User: The target is dehydrogenase/reductase SDR family member 6 from Panagrolaimus.

Target sequence: MMKRTIEIEAFLGFVRINTFFEIQICYKPIALTELAIPYLEKTKGCIINTSAPGGQKPYPIIAHASISKAALDHFARNYAAILAPMGIRINNLSPGLTDTPAINGRFKDIQKMADFFISQIPLGRMAKPEEMAEFMAFIASEKATYMTGQIITVDGGLLIHSPTIKLD

Starting minibinder: MEKVKYKLNATFTEIYEETGGRARIVPAFSDGLKEALEFVEAVEESDLDIVVNSLYEVTLDDGSKVYAVVLLSKEDAELLQ

Modelled complex:
Amino acid sequence: MMKRTIEIEAFLGFVRINTFFEIQICYKPIALTELAIPYLEKTKGCIINTSAPGGQKPYPIIAHASISKAALDHFARNYAAILAPMGIRINNLSPGLTDTPAINGRFKDIQKMADFFISQIPLGRMAKPEEMAEFMAFIASEKATYMTGQIITVDGGLLIHSPTIKLD
Amino acid sequence: MEKVKYKLNATFTEIYEETGGRARIVPAFSDGLKEALEFVEAVEESDLDIVVNSLYEVTLDDGSKVYAVVLLSKEDAELLQ
Repeated sequence: MMKRTIEIEAFLGFVRINTFFEIQICYKPIALTELAIPYLEKTKGCIINTSAPGGQKPYPIIAHASISKAALDHFARNYAAILAPMGIRINNLSPGLTDTPAINGRFKDIQKMADFFISQIPLGRMAKPEEMAEFMAFIASEKATYMTGQIITVDGGLLIHSPTIKLD
Repeated sequence: MEKVKYKLNATFTEIYEETGGRARIVPAFSDGLKEALEFVEAVEESDLDIVVNSLYEVTLDDGSKVYAVVLLSKEDAELLQ
């Protein structure tokens, strides 16, 4: 890159801010997937990416992660078309807030955030890890052979939630 | 290969719990243990900033097997230690 993209970004303000994103968002998923092709083609295997509802709905406090997941979702759509002739399926699971002991035990602030986010979930609770695992198992199985390029949101309704005014 | 944890009779629940739901790409290699192991080696030899967390053998409800290579970014792998 030559004349540095950072210098151009500073000059233009906005145009080249995303060189880091291009490397991290696009190159790594592409390169990893292309590395996997010979092995997946031989086994008729599939790819399951873990995305998030933030790929389909803005969350400004985590904007970089939200943008990365949007790119990951569109990557899955494009590569489903590329990989289909090889018999390889690719899909994204977009899990909502899930109760994972390994994370909860490490970050006490997660519990405070969980209470807030639970209030935003129409089903009124965090998911259990098993509820995500069921979809991973289904997507990986021969029961899902017609399913490719999909963004499967399992989030208790978090993605489609809108704030509601209570008039009591 | 000897550095990657290999688990027999694993479940996707176990995978999700161990990774905190942070795995980025989890290729499933149906009936392809050899291919899964070779893919793990190829990832480890690459210059990608990706950590192979584990290779799991998962038996589905119908008795069939899938081999799940669990991949994390280096940042997420460090977070989960």

Every structure and binding effect discussed here is computed, not measured.

What does A28G/E35S do?

Model: Binder A28 pairs backbones with target C46, and helical E35 touches target Y39, K42 and T43. Predicted binding is reduced, so the starting design remains the template, the best design so far. S35 keeps only target Y39, and backbone pairing with target C46, I48 and T50 disappears. Flexible glycine may loosen the pairing strand.

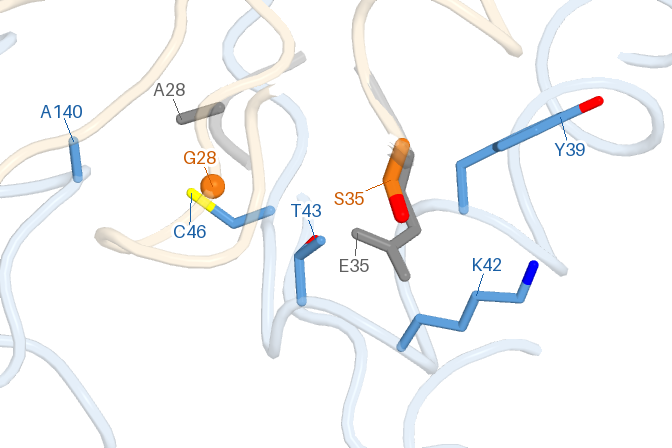
A28G/E35S near target Y39, K42, T43 and C46, with old side chains gray, new ones orange and target residues blue. Here and below, any dashes link polar atoms that lie close in one sampled model; the text goes by what most predictions agree on, which may be fewer bonds.

User: And A23N/A28I?

Model: Both alanines bond through their backbones, loop residue A23 to target T50 and A28 to target C46. Predicted binding is greatly improved, making this the template. N23 adds a hydrogen bond to target T50, while I28 nestles against target C46, I48 and A140. Covering that hydrophobic patch probably helps, though neither replacement is isolated.

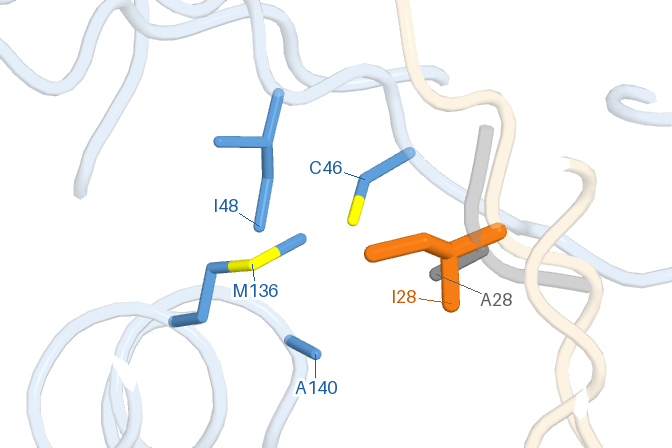
A28I beside target C46, I48, M136 and A140.

User: What about Y16H/F39G?

Model: Y16, on the first helix, contacts target P95, P129, M132 and M136; F39, on the second, contacts target L35, A36 and Y39. Predicted binding is sharply reduced. No reliable placement emerges, plausibly because two large aromatic contacts shrink or vanish together.

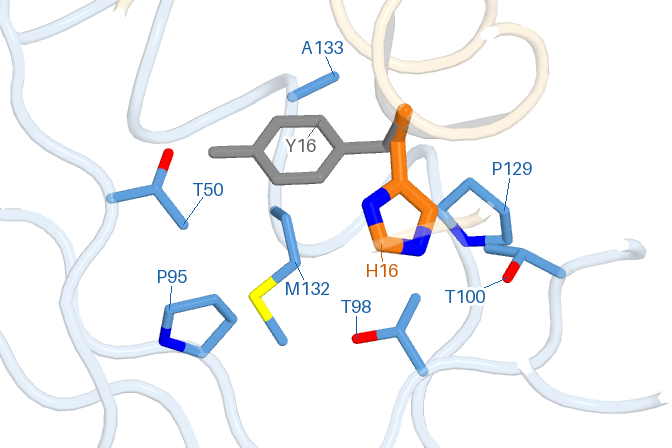
Y16H laid onto the earlier pose, near target P95, P129 and M132.

User: How does E17L/E38P fare?

Model: E17 touches target P129 near negatively charged E130, and E38 touches target Y39. This variant reduces predicted binding. Both contacts persist and L17 reaches target T100, but N23 loses its bonds to target T50. Proline may strain the second helix.

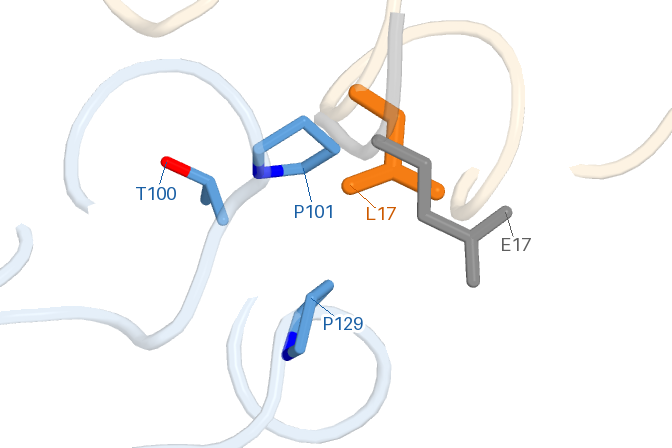
E17L with target T100, P101 and P129.

User: And E35H/F39S?

Model: Together, E35 and F39 cover target L35, A36, Y39, K42 and T43. Predicted binding is greatly reduced, with no dependable pose. Losing the hydrophobic ring is again a likely cause, although H35 may contribute.

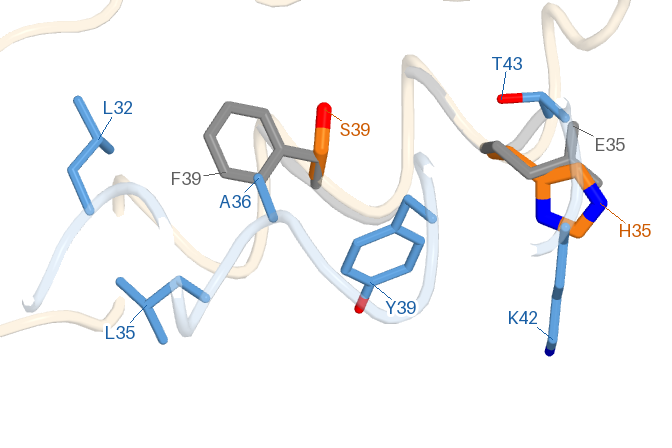
E35H/F39S facing target L35, A36, Y39, K42 and T43.

User: What happens with S30Q/E38V?

Model: Loop residue S30 grazes target T43, K44 and G45, while E38 rests on target Y39. There is a large reduction in predicted binding. The binder shifts, putting Q30 near target T50 and V38 against target P101 and P129. The contacts do not explain why it moves.

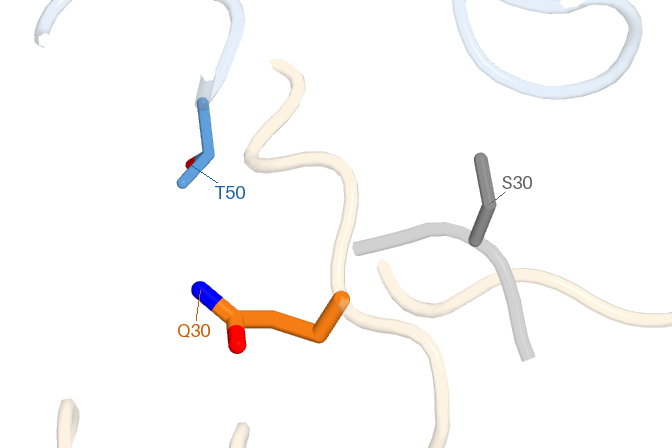
S30Q near target T50, with the old binder laid onto the new pose.

User: And E38R/L71F?

Model: E38 meets target Y39, and strand residue L71 meets target L32. Predicted binding is essentially unchanged. Both contacts survive, suggesting room for larger side chains, although R38 approaches positively charged target K42.

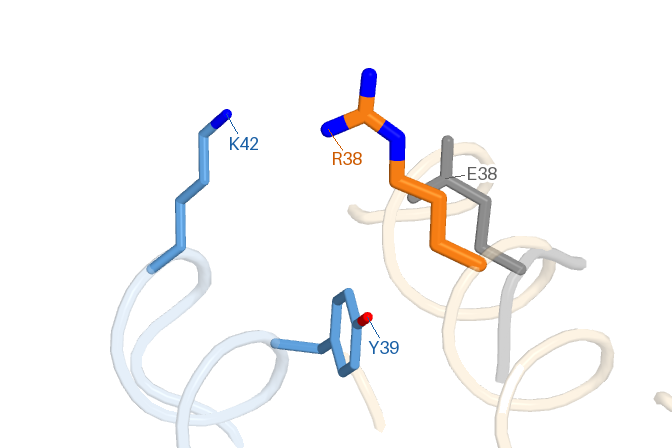
E38R beside target Y39 and K42.

User: What about E35D/E38Q?

Model: Both glutamates touch target Y39, and E35 also reaches target K42 and T43. Predicted binding is reduced. Those contacts remain and D35 gains a salt bridge to target K42, so they leave the decline unexplained.

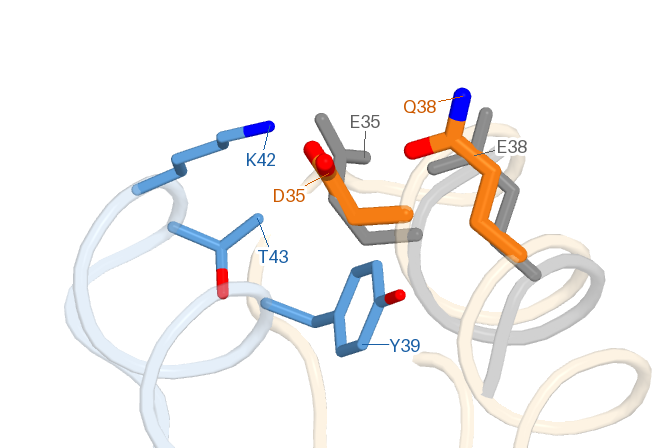
E35D/E38Q with target Y39, K42 and T43.

User: And F39L/L48F?

Model: F39 lies against target L35, A36 and Y39, and loop residue L48 against target A31 and L32. The exchange reduces predicted binding. Each position keeps its partners, so shape may matter here beyond hydrophobicity.

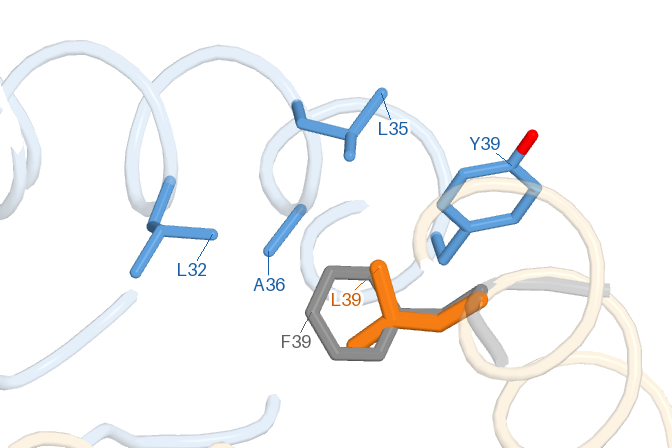
F39L near target L32, L35, A36 and Y39.

User: What does F12K/E38K do?

Model: F12, on the first helix, covers target A133, M136 and A137; E38 touches target Y39. Predicted binding is reduced. K12 forms a salt bridge with target E134 but loses M136, and K38 nears target K42. Lost hydrophobic contact and charge repulsion could both contribute.

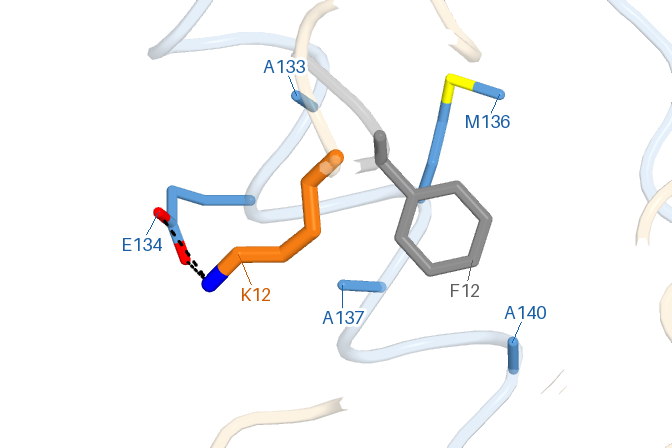
F12K beside target A133, E134, M136 and A137.

User: How about R24D/P27I?

Model: On the pairing strand, R24 bonds to target T50 and touches target L72 near positive K69, while P27 contacts target L40. Predicted binding is improved, and this becomes the template. D24 takes over N23's bonds to target T50, and I27 reaches target L32, L40 and I47. Relieved repulsion and a residue better suited to a strand are both plausible reasons.

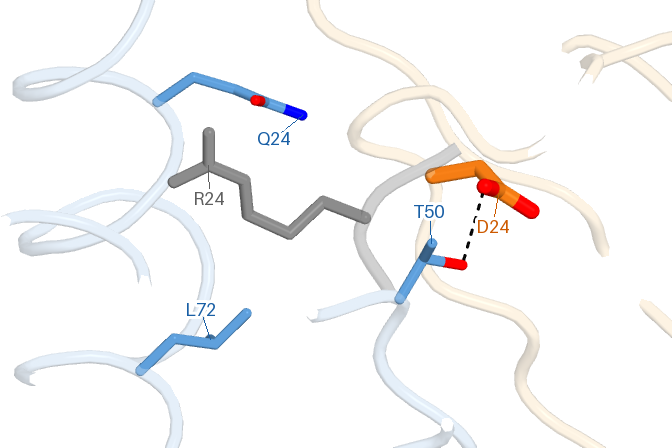
R24D with target Q24, T50 and L72.

User: And L8P/N23A?

Model: L8, on the first strand, has no lasting target contact; N23 now hydrogen-bonds to target K69. Predicted binding stays about the same. P8 also lacks a stable partner, while A23 bonds to target T50 and D24 loses some bonds there, perhaps an even trade.

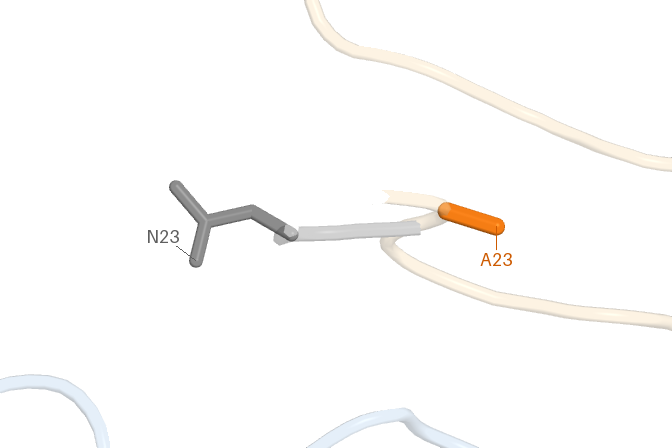
N23A, with the old binder laid onto the new pose.

User: What about N23A/F29P?

Model: N23 bonds to target K69, and strand residue F29 touches target Y39 and L40. This improves predicted binding and becomes the template. A23 bonds to target T50, and P29 meets target T43, K44 and G45. The strand's pairing slips by one residue: I25 now bonds to target I48, and I27 takes I28's place on the hydrophobic patch. Since the previous variant also carries N23A, proline may drive the gain, but L8P clouds that comparison.

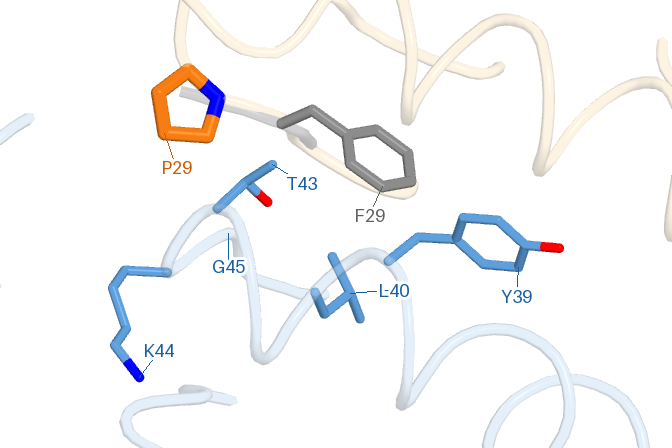
F29P near target Y39, L40, T43, K44 and G45.

User: And I25V/E38F?

Model: I25 pairs with target I48 and touches target M136; E38 contacts target Y39. Predicted binding is effectively unchanged. These contacts all persist, probably because valine is similarly branched and binder position 38 accepts varied side chains.

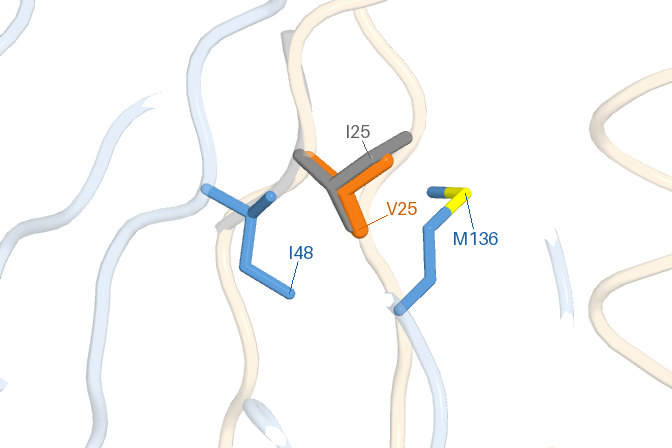
I25V beside target I48 and M136.

User: How does F12M/E17D fare?

Model: F12 covers target A133, M136, A137 and A140, while E17 touches target P129 near E130. Predicted binding holds about level. M12 keeps all but target A140, and D17 retains target P129 without the close like charge. Methionine seems an adequate hydrophobic substitute.

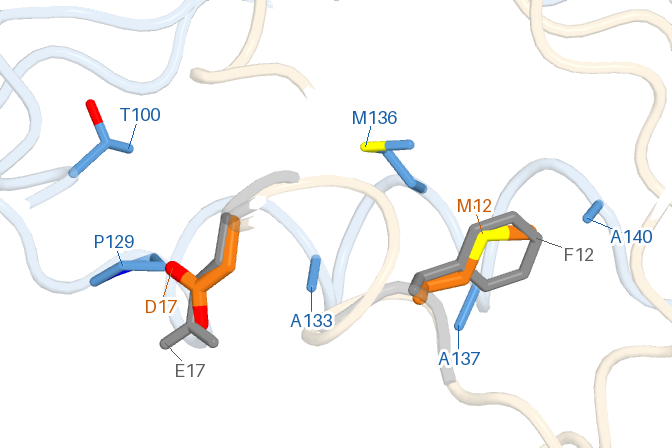
F12M/E17D with target P129, A133, M136, A137 and A140.

User: And E38A/F39Y?

Model: Both residues touch target Y39, and F39 also meets target L32, L35 and A36. There is no clear change in predicted binding. A38 keeps its contact, and the new tyrosine hydrogen-bonds to target L32's backbone, while binder D49 loses its salt bridge to target K28. Retaining the ring probably preserves the fit.

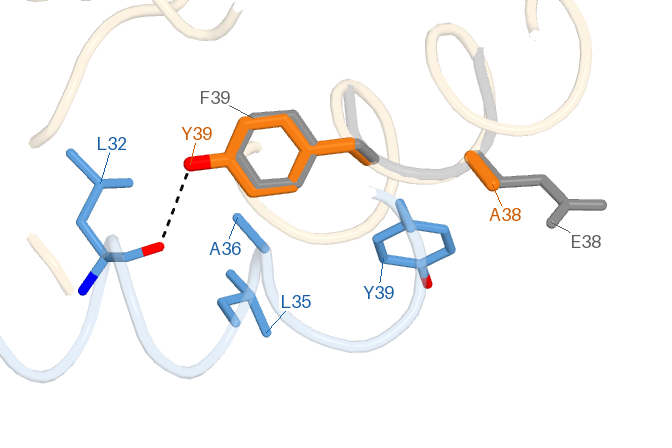
E38A/F39Y facing target L32, L35, A36 and Y39.

User: What about T13S/G32H?

Model: Helical T13 touches target E130, and loop residue G32 brushes target T43. Predicted binding is roughly unchanged. S13 keeps its partner and H32 leans on target T43, but E35 loses target Y39, possibly offsetting that gain.

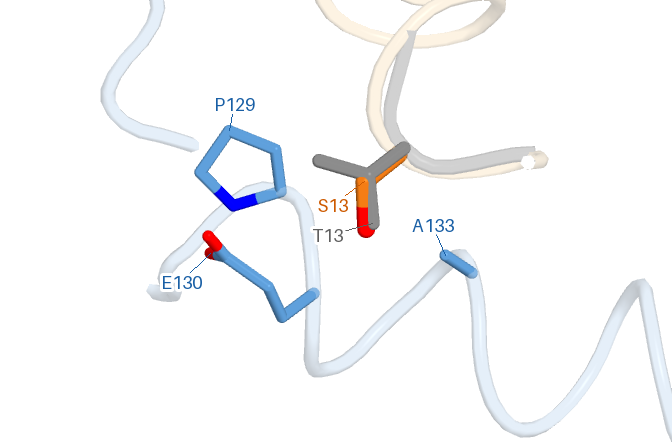
T13S near target P129, E130 and A133.

User: Which design comes out best, and what does this target want?

Model: The best carries R24D/P27I/A28I/F29P, with position 23 back to alanine. Its predicted binding is greatly improved over the start, and its interface is confidently modelled.

Final sequence: MEKVKYKLNATFTEIYEETGGRADIVIIPSDGLKEALEFVEAVEESDLDIVVNSLYEVTLDDGSKVYAVVLLSKEDAELLQ

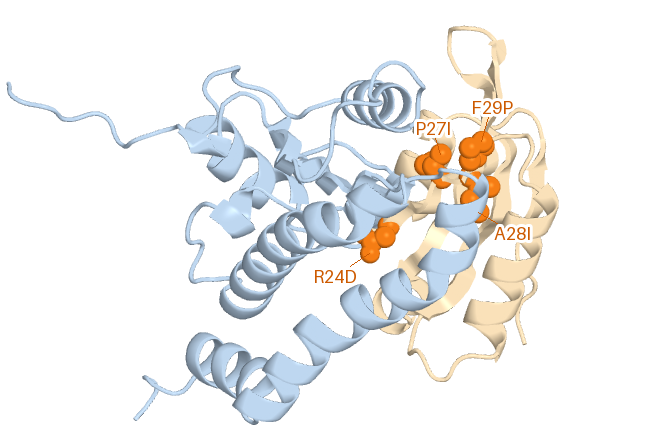
The final complex, with the target pale blue, the binder pale orange and side chains differing from the start as orange spheres.

The predictions favor a binder strand bonded along target C46, I48 and T50. It carries branched hydrophobic residues at 25, 27 and 28, with isoleucine covering target C46, I48 and A140. Aspartate at 24 and proline at 29 flank them, though each arrives alongside another replacement.

On the binder's helices, they favor phenylalanine or methionine at 12 against target A133, M136 and A137, tyrosine at 16 near target P95 and M132, and an aromatic ring at 39 against target L35, A36 and Y39. Glutamate is the safest choice at binder position 35, while 38 tolerates arginine, phenylalanine or alanine.

Judging from paired replacements, they disfavor lysine at binder position 12, glycine at 28, proline at 38 and, above all, a small side chain at 39.